A helical minibinder against a Rhodospirillales transcriptional regulator

A phenylalanine on the C-terminal helix of the target, a putative transcriptional regulator from Rhodospirillales, lies against both helices of a 75-residue minibinder. Structures and rankings here all come from computer prediction, and no binding has been measured.

Target: MPLPNQASAAAPEQDAVREGHPLDRHVGRRVRLRRTLLGLTQQELGEQIGVTFQQIQKYERGTNRISASRLWEIARVLKVPVSFFFEDFQEGADTLPQSSGENAISTEELRLLVAFNRLGKKQQAAILTFLENSA

Starting binder: PTREETEPVLAVFQDIRAKQEGYLGDYQAYLKELEDAGKEKYADPIEDTEDNIAMVHRKLAETNGAIAWLEGLLA

Structure prediction before any mutation:
Amino acid sequence: MPLPNQASAAAPEQDAVREGHPLDRHVGRRVRLRRTLLGLTQQELGEQIGVTFQQIQKYERGTNRISASRLWEIARVLKVPVSFFFEDFQEGADTLPQSSGENAISTEELRLLVAFNRLGKKQQAAILTFLENSA
Amino acid sequence: PTREETEPVLAVFQDIRAKQEGYLGDYQAYLKELEDAGKEKYADPIEDTEDNIAMVHRKLAETNGAIAWLEGLLA
């Protein structure tokens, strides 16, 4: 679809012409920041929420707006509250990350948890048994 | 750990490797499609896809290391 040639409706402007609303670009950058911190590829994130990696690419650039329900799903997968994606929004591009929660859980521990949750139940049991009997 | 505890974990990592190899193929096919369609026009998705490819390569190296280590436990 040559999107700019379509008659506009209230919502589709974000699809047609914008180089990404500043907030949409900011939310997308925060998604990318957290995803990469956790070591997930765009395809791995997409599989967890039922979208293609091409859609994740567009979300992260802000060229496809993320619906509230979709953003909630992303937040659950990435282990952050939805508010994480709006933190430090100002007109500036280089906003300060809000990673100061300090819950004593290391990044490596978070990566382990996210990776573990992606496994099936039999695989999870095998990993747990192996680890518990390795000490 | 025992052989019976280790073999299922090796199988998990072999499955992970197979998925990573599939992702790599998907990304490489898409990268070629983007490049054929116009490198300047599609510079942003090209960069993102190259980043994914680099990440999968690092993950494959780690996964292969884990597999080699587990195979050593079973030798």

That phenylalanine, F130, forms a nonpolar patch with the target's A126 and I127. Elsewhere the target offers a polar stretch from G39 to E47, an aromatic ring at F53, and the positive charges of R32 and R61. Each design carries mutations in the binder and is compared with the template, the best design so far.

The first design combines Y30T and D44E. Binder Y30, in helix 1, rests against target F53 and Q54, while D44, in helix 2, forms a salt bridge and a backbone hydrogen bond with target R61. The design ranks far lower. Threonine reaches only F53, and glutamate keeps the bridge without the backbone bond. The lost aromatic surface may contribute.

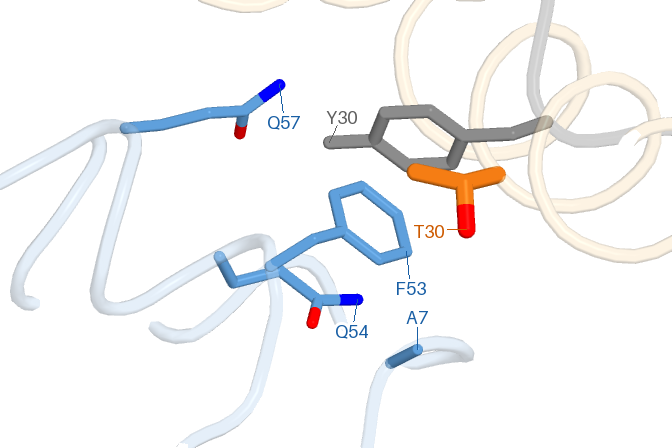
Y30T beside target F53, Q54 and Q57, with the old side chain gray, the new one orange and the target's residues blue. Dashes in these pictures mark polar contacts in a single prediction; the discussion ignores those that don't recur across predictions.

Next come K59N and L70R in helix 2. The lysine bonds to the backbone of target G39 and pairs with target E44; the leucine touches F130. This pair ranks far lower, with no reliable placement of the binder. Removing a paired charge or pushing one into a nonpolar patch could each be responsible.

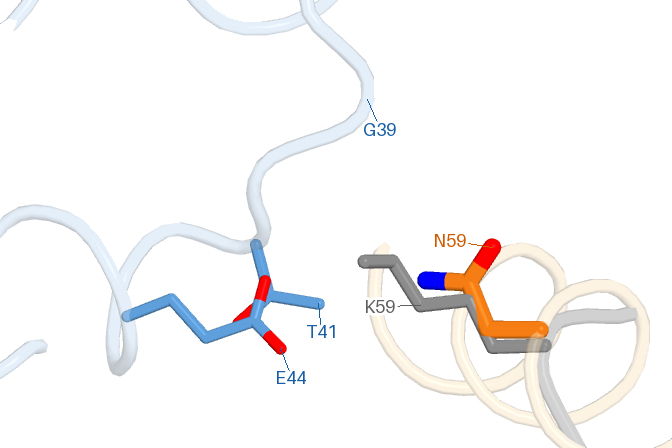
K59N, laid onto the template's pose, with target G39, T41 and E44.

T6W and P45W replace a threonine against target F130 and a proline that grazes Q57. The result ranks far lower. W6 keeps its partner and W45 spreads over target P12, Q57, K58 and R61, but binder V9 leaves I127 and L70 leaves F130. The bulky rings may gain surface by disturbing the existing fit.

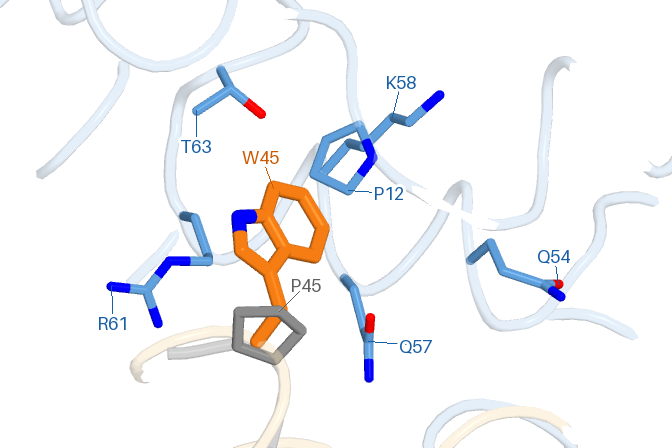
P45W among target P12, Q57, K58 and R61.

D26N alters a hydrogen-bond partner of target Q43, and A66L a helix 2 residue with no consistent target contact. The design ranks higher and becomes the template. N26 only brushes Q43 and L66 still has no regular partner, but binder F13 now meets target I127. The leucine may adjust the packing between the binder's helices, although neither mutation is tested alone.

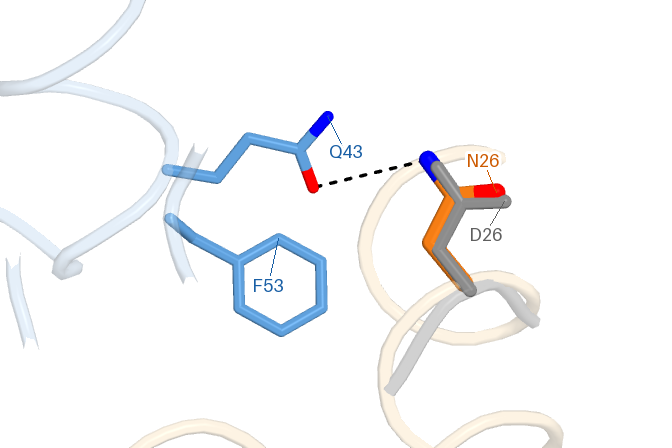
D26N near target Q43 and F53.

E5G and D48G each remove an acid. Binder E5 touches target T129 and hydrogen-bonds to N133, while D48 forms salt bridges with R32 and R61 and lies against Q57. The ranking falls far below the template's. The glycines make only glancing contacts, and probably loosen their helices too.

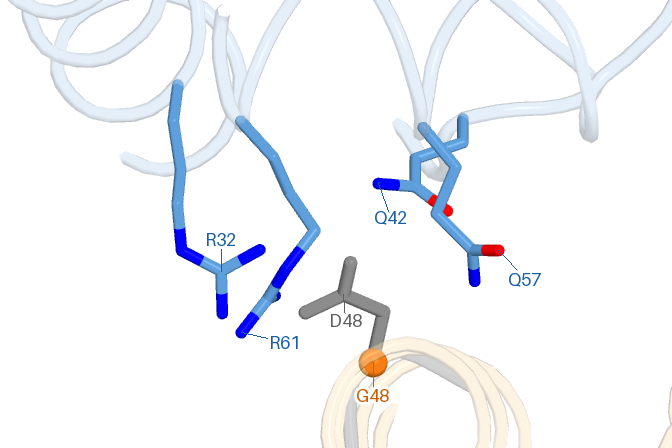
D48G with target R32, Q42, Q57 and R61.

P8G changes a proline that skims target A126, and D44K reverses the charge facing R61. This design ranks far lower. Glycine still skims A126, but lysine scarcely meets R61, and the binder's E47 loses its own bridge to that arginine. Repulsion between like charges is a likely cause.

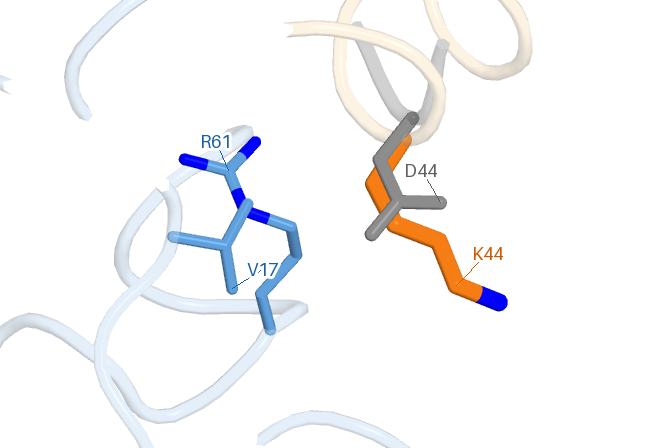
D44K with target V17 and R61.

D44E returns, lengthening the acid paired with target R61, together with T6I at the threonine beside F130. The combination ranks lower. Isoleucine maintains the F130 contact, while this time glutamate keeps the backbone bond and loses the salt bridge. Its extra carbon may make the aspartate's arrangement hard to reproduce.

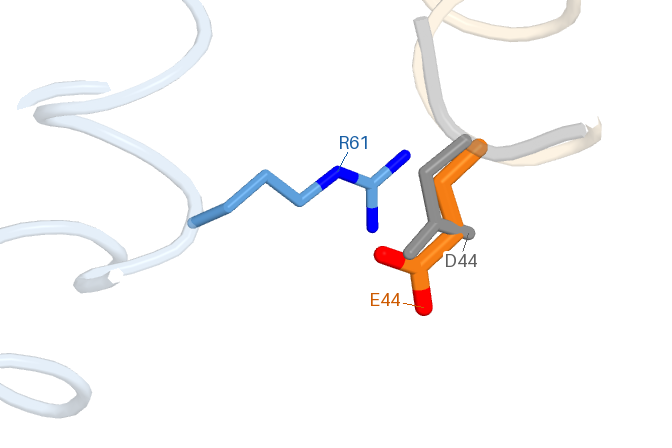
D44E facing target R61.

N26D restores the aspartate where asparagine brushes target Q43, and M55L replaces a methionine lying across G39, L40 and T41. The design ranks lower. The hydrogen bond to Q43 returns, but leucine reaches only T41. A shorter, branched chain seems to cover this target loop less well, though the restored charge could also count.

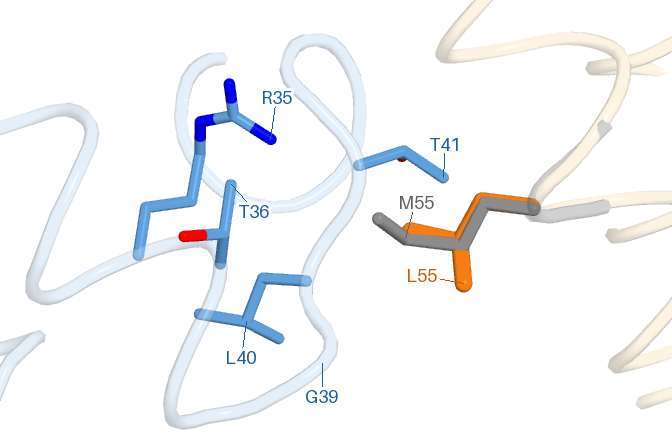
M55L beside target G39, L40 and T41.

D15F and Y23W both lie in helix 1. The aspartate is at the fringe of target Q123, while the tyrosine lies along target Q43, E44 and E47, hydrogen-bonding to the last. The variant ranks far lower, and its position on the target is uncertain. Tryptophan lacks the hydroxyl and may crowd this polar surface.

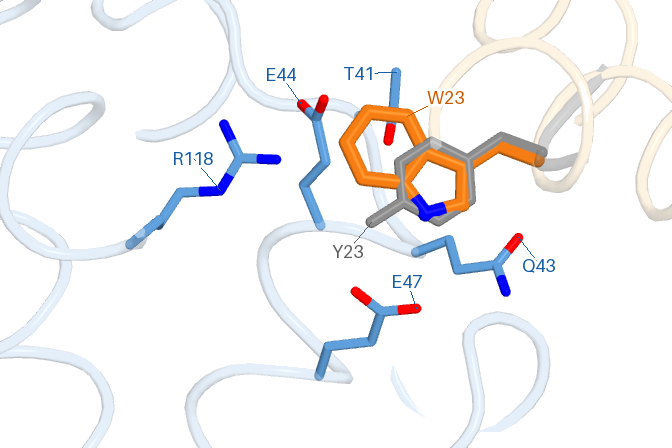
Y23W, laid onto the template's pose, with target Q43, E44 and E47.

V56A and W69M shrink a valine that grazes target T41 and a tryptophan that leans on F130. Together they rank lower. Alanine still grazes T41, but methionine makes no lasting target contact, suggesting that the broad ring helps to cover F130.

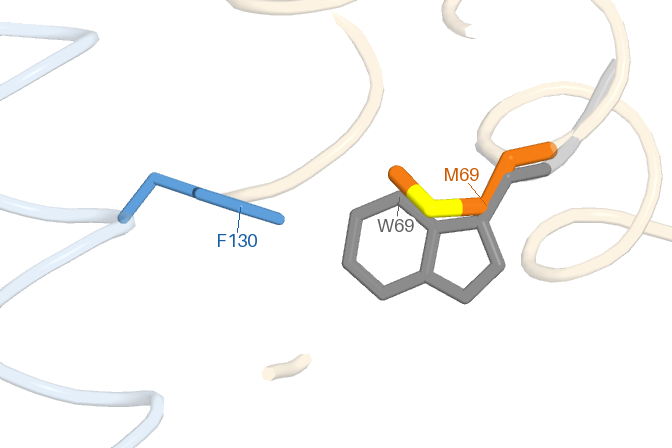
W69M near target F130.

D48E lengthens the acid that pairs with target R32 and R61, and E62D shortens one with no regular partner. This design also ranks lower. Binder E48 holds R61 but releases R32, and binder D44 loses R61 altogether. Keeping the charge is apparently not enough when the reach changes.

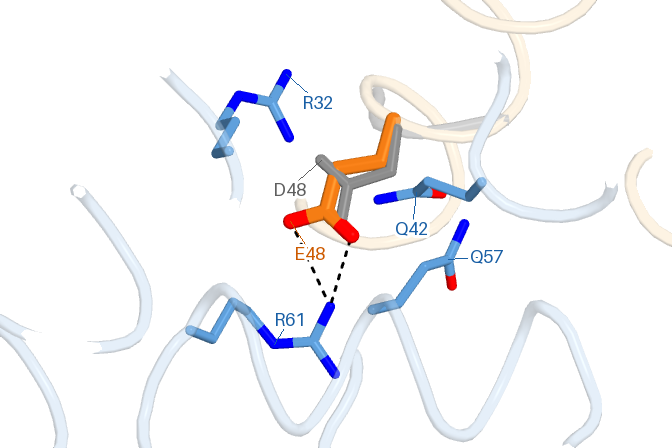
D48E with target R32, Q57 and R61, the old binder laid onto the new pose.

D48N neutralizes the same aspartate, while L70I reshapes the leucine against target F130. The ranking is far lower, and the prediction settles on no dependable complex. An amide cannot form salt bridges, and isoleucine branches closer to the backbone; either difference could matter.

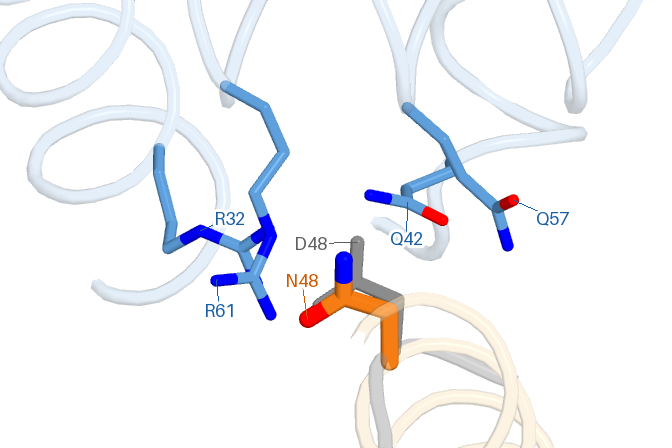
D48N, laid onto the template's pose, with target R32, Q57 and R61.

D44N removes the charge paired with target R61, and K59D reverses the one paired with target E44. The pair ranks far lower. N44 touches R61 without bonding, D59 faces a like charge, and binder M55 slips off G39. Although the lysine also sits near the positive target R118, its pairing with the glutamate appears to matter more.

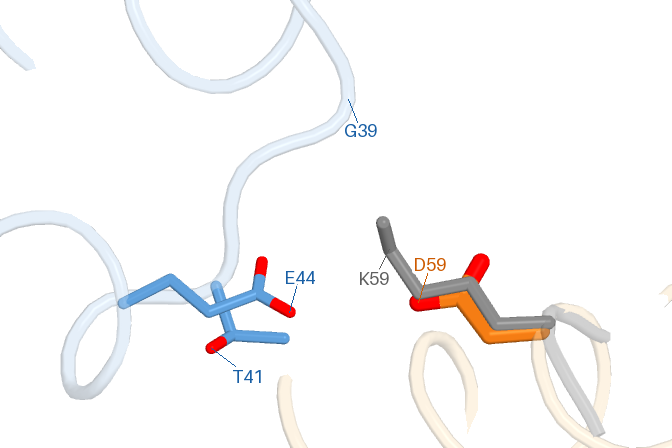
K59D with target G39, T41 and E44.

P1S changes the N-terminal proline resting on target F130 and S134, and D48Q places an amide beside R32 and R61. The design ranks lower. Serine makes only faint contact, and binder T6 leaves F130. Glutamine hydrogen-bonds to target Q42, but the salt bridges from binder positions 47 and 48 vanish, and the new bond probably does not compensate.

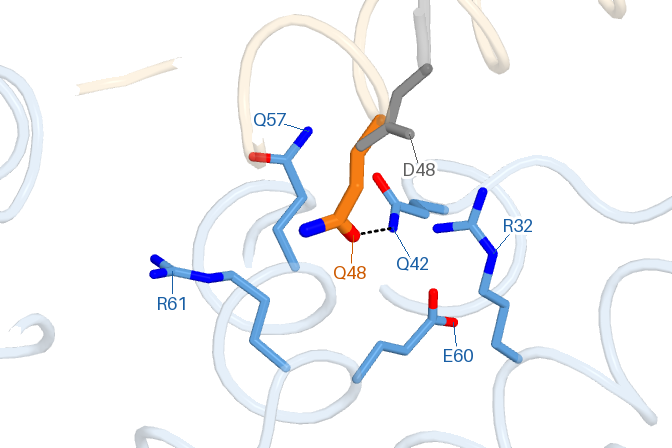
D48Q among target R32, Q42, Q57 and R61.

Y30L replaces the ring against target F53 and Q54, and L70A trims the leucine at F130. This variant ranks far lower and cannot be placed with confidence. Lost surface in separate parts of the site is a plausible reason.

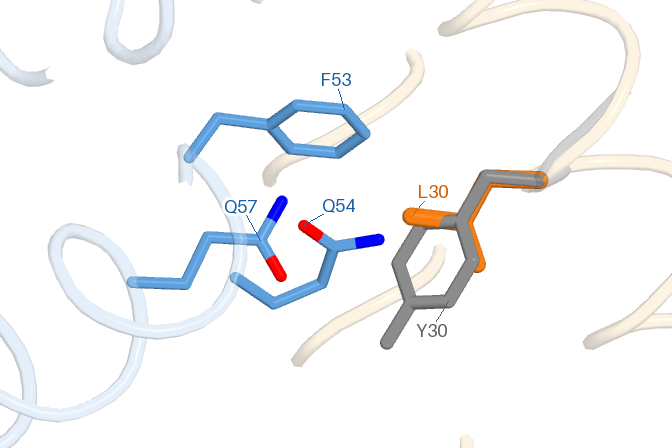
Y30L, laid onto the template's pose, with target F53, Q54 and Q57.

Y27F and Y30W exchange neighboring tyrosines in helix 1. Y27 touches target T41, Q43 and F53, hydrogen-bonding to T41 and the Q43 backbone, while Y30 lies against F53 and Q54. The design ranks higher and becomes the template. F27 keeps the packing without the hydrogen bonds, and W30 keeps its neighbors while adding a bond to target Q57. The larger ring and its NH may explain the gain, though the mutations are not separated.

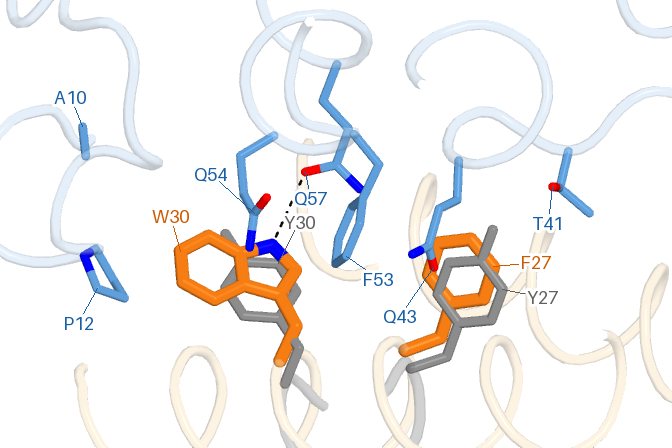
Y27F and Y30W with target T41, Q43, F53, Q54 and Q57.

This design, carrying D26N, Y27F, Y30W and A66L, is the best overall and ranks far higher than the start. Its interface is confidently predicted, and N26 now hydrogen-bonds to target Q43.

Final binder: PTREETEPVLAVFQDIRAKQEGYLGNFQAWLKELEDAGKEKYADPIEDTEDNIAMVHRKLAETNGLIAWLEGLLA

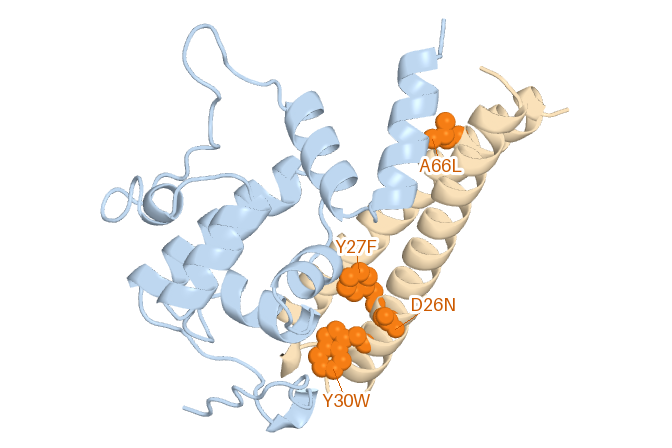
The final complex, with the target pale blue, the binder pale orange and the side chains that differ from the start as orange spheres.

The predictions favor a nonpolar cover for target F130 and I127, supplied chiefly by binder P1, V9, F13, W69 and L70, with T6 alongside and E5 bonding to target N133. Around target F53 they favor aromatic rings at binder positions 27 and 30, where the hydroxyl at 27 appears dispensable. Along target G39 to E47 they favor tyrosine at binder position 23, a long, flexible methionine at 55 and lysine at 59. Opposite R32 and R61 they favor short acids at binder positions 44 and 48, supported by the binder's E47.

Since every design changes a pair of residues, these preferences are inferences. The predictions weigh against lengthening, neutralizing or reversing those aspartates, removing the positive charge at 59, shrinking the side chains against F53 and F130, and adding bulk that displaces existing contacts.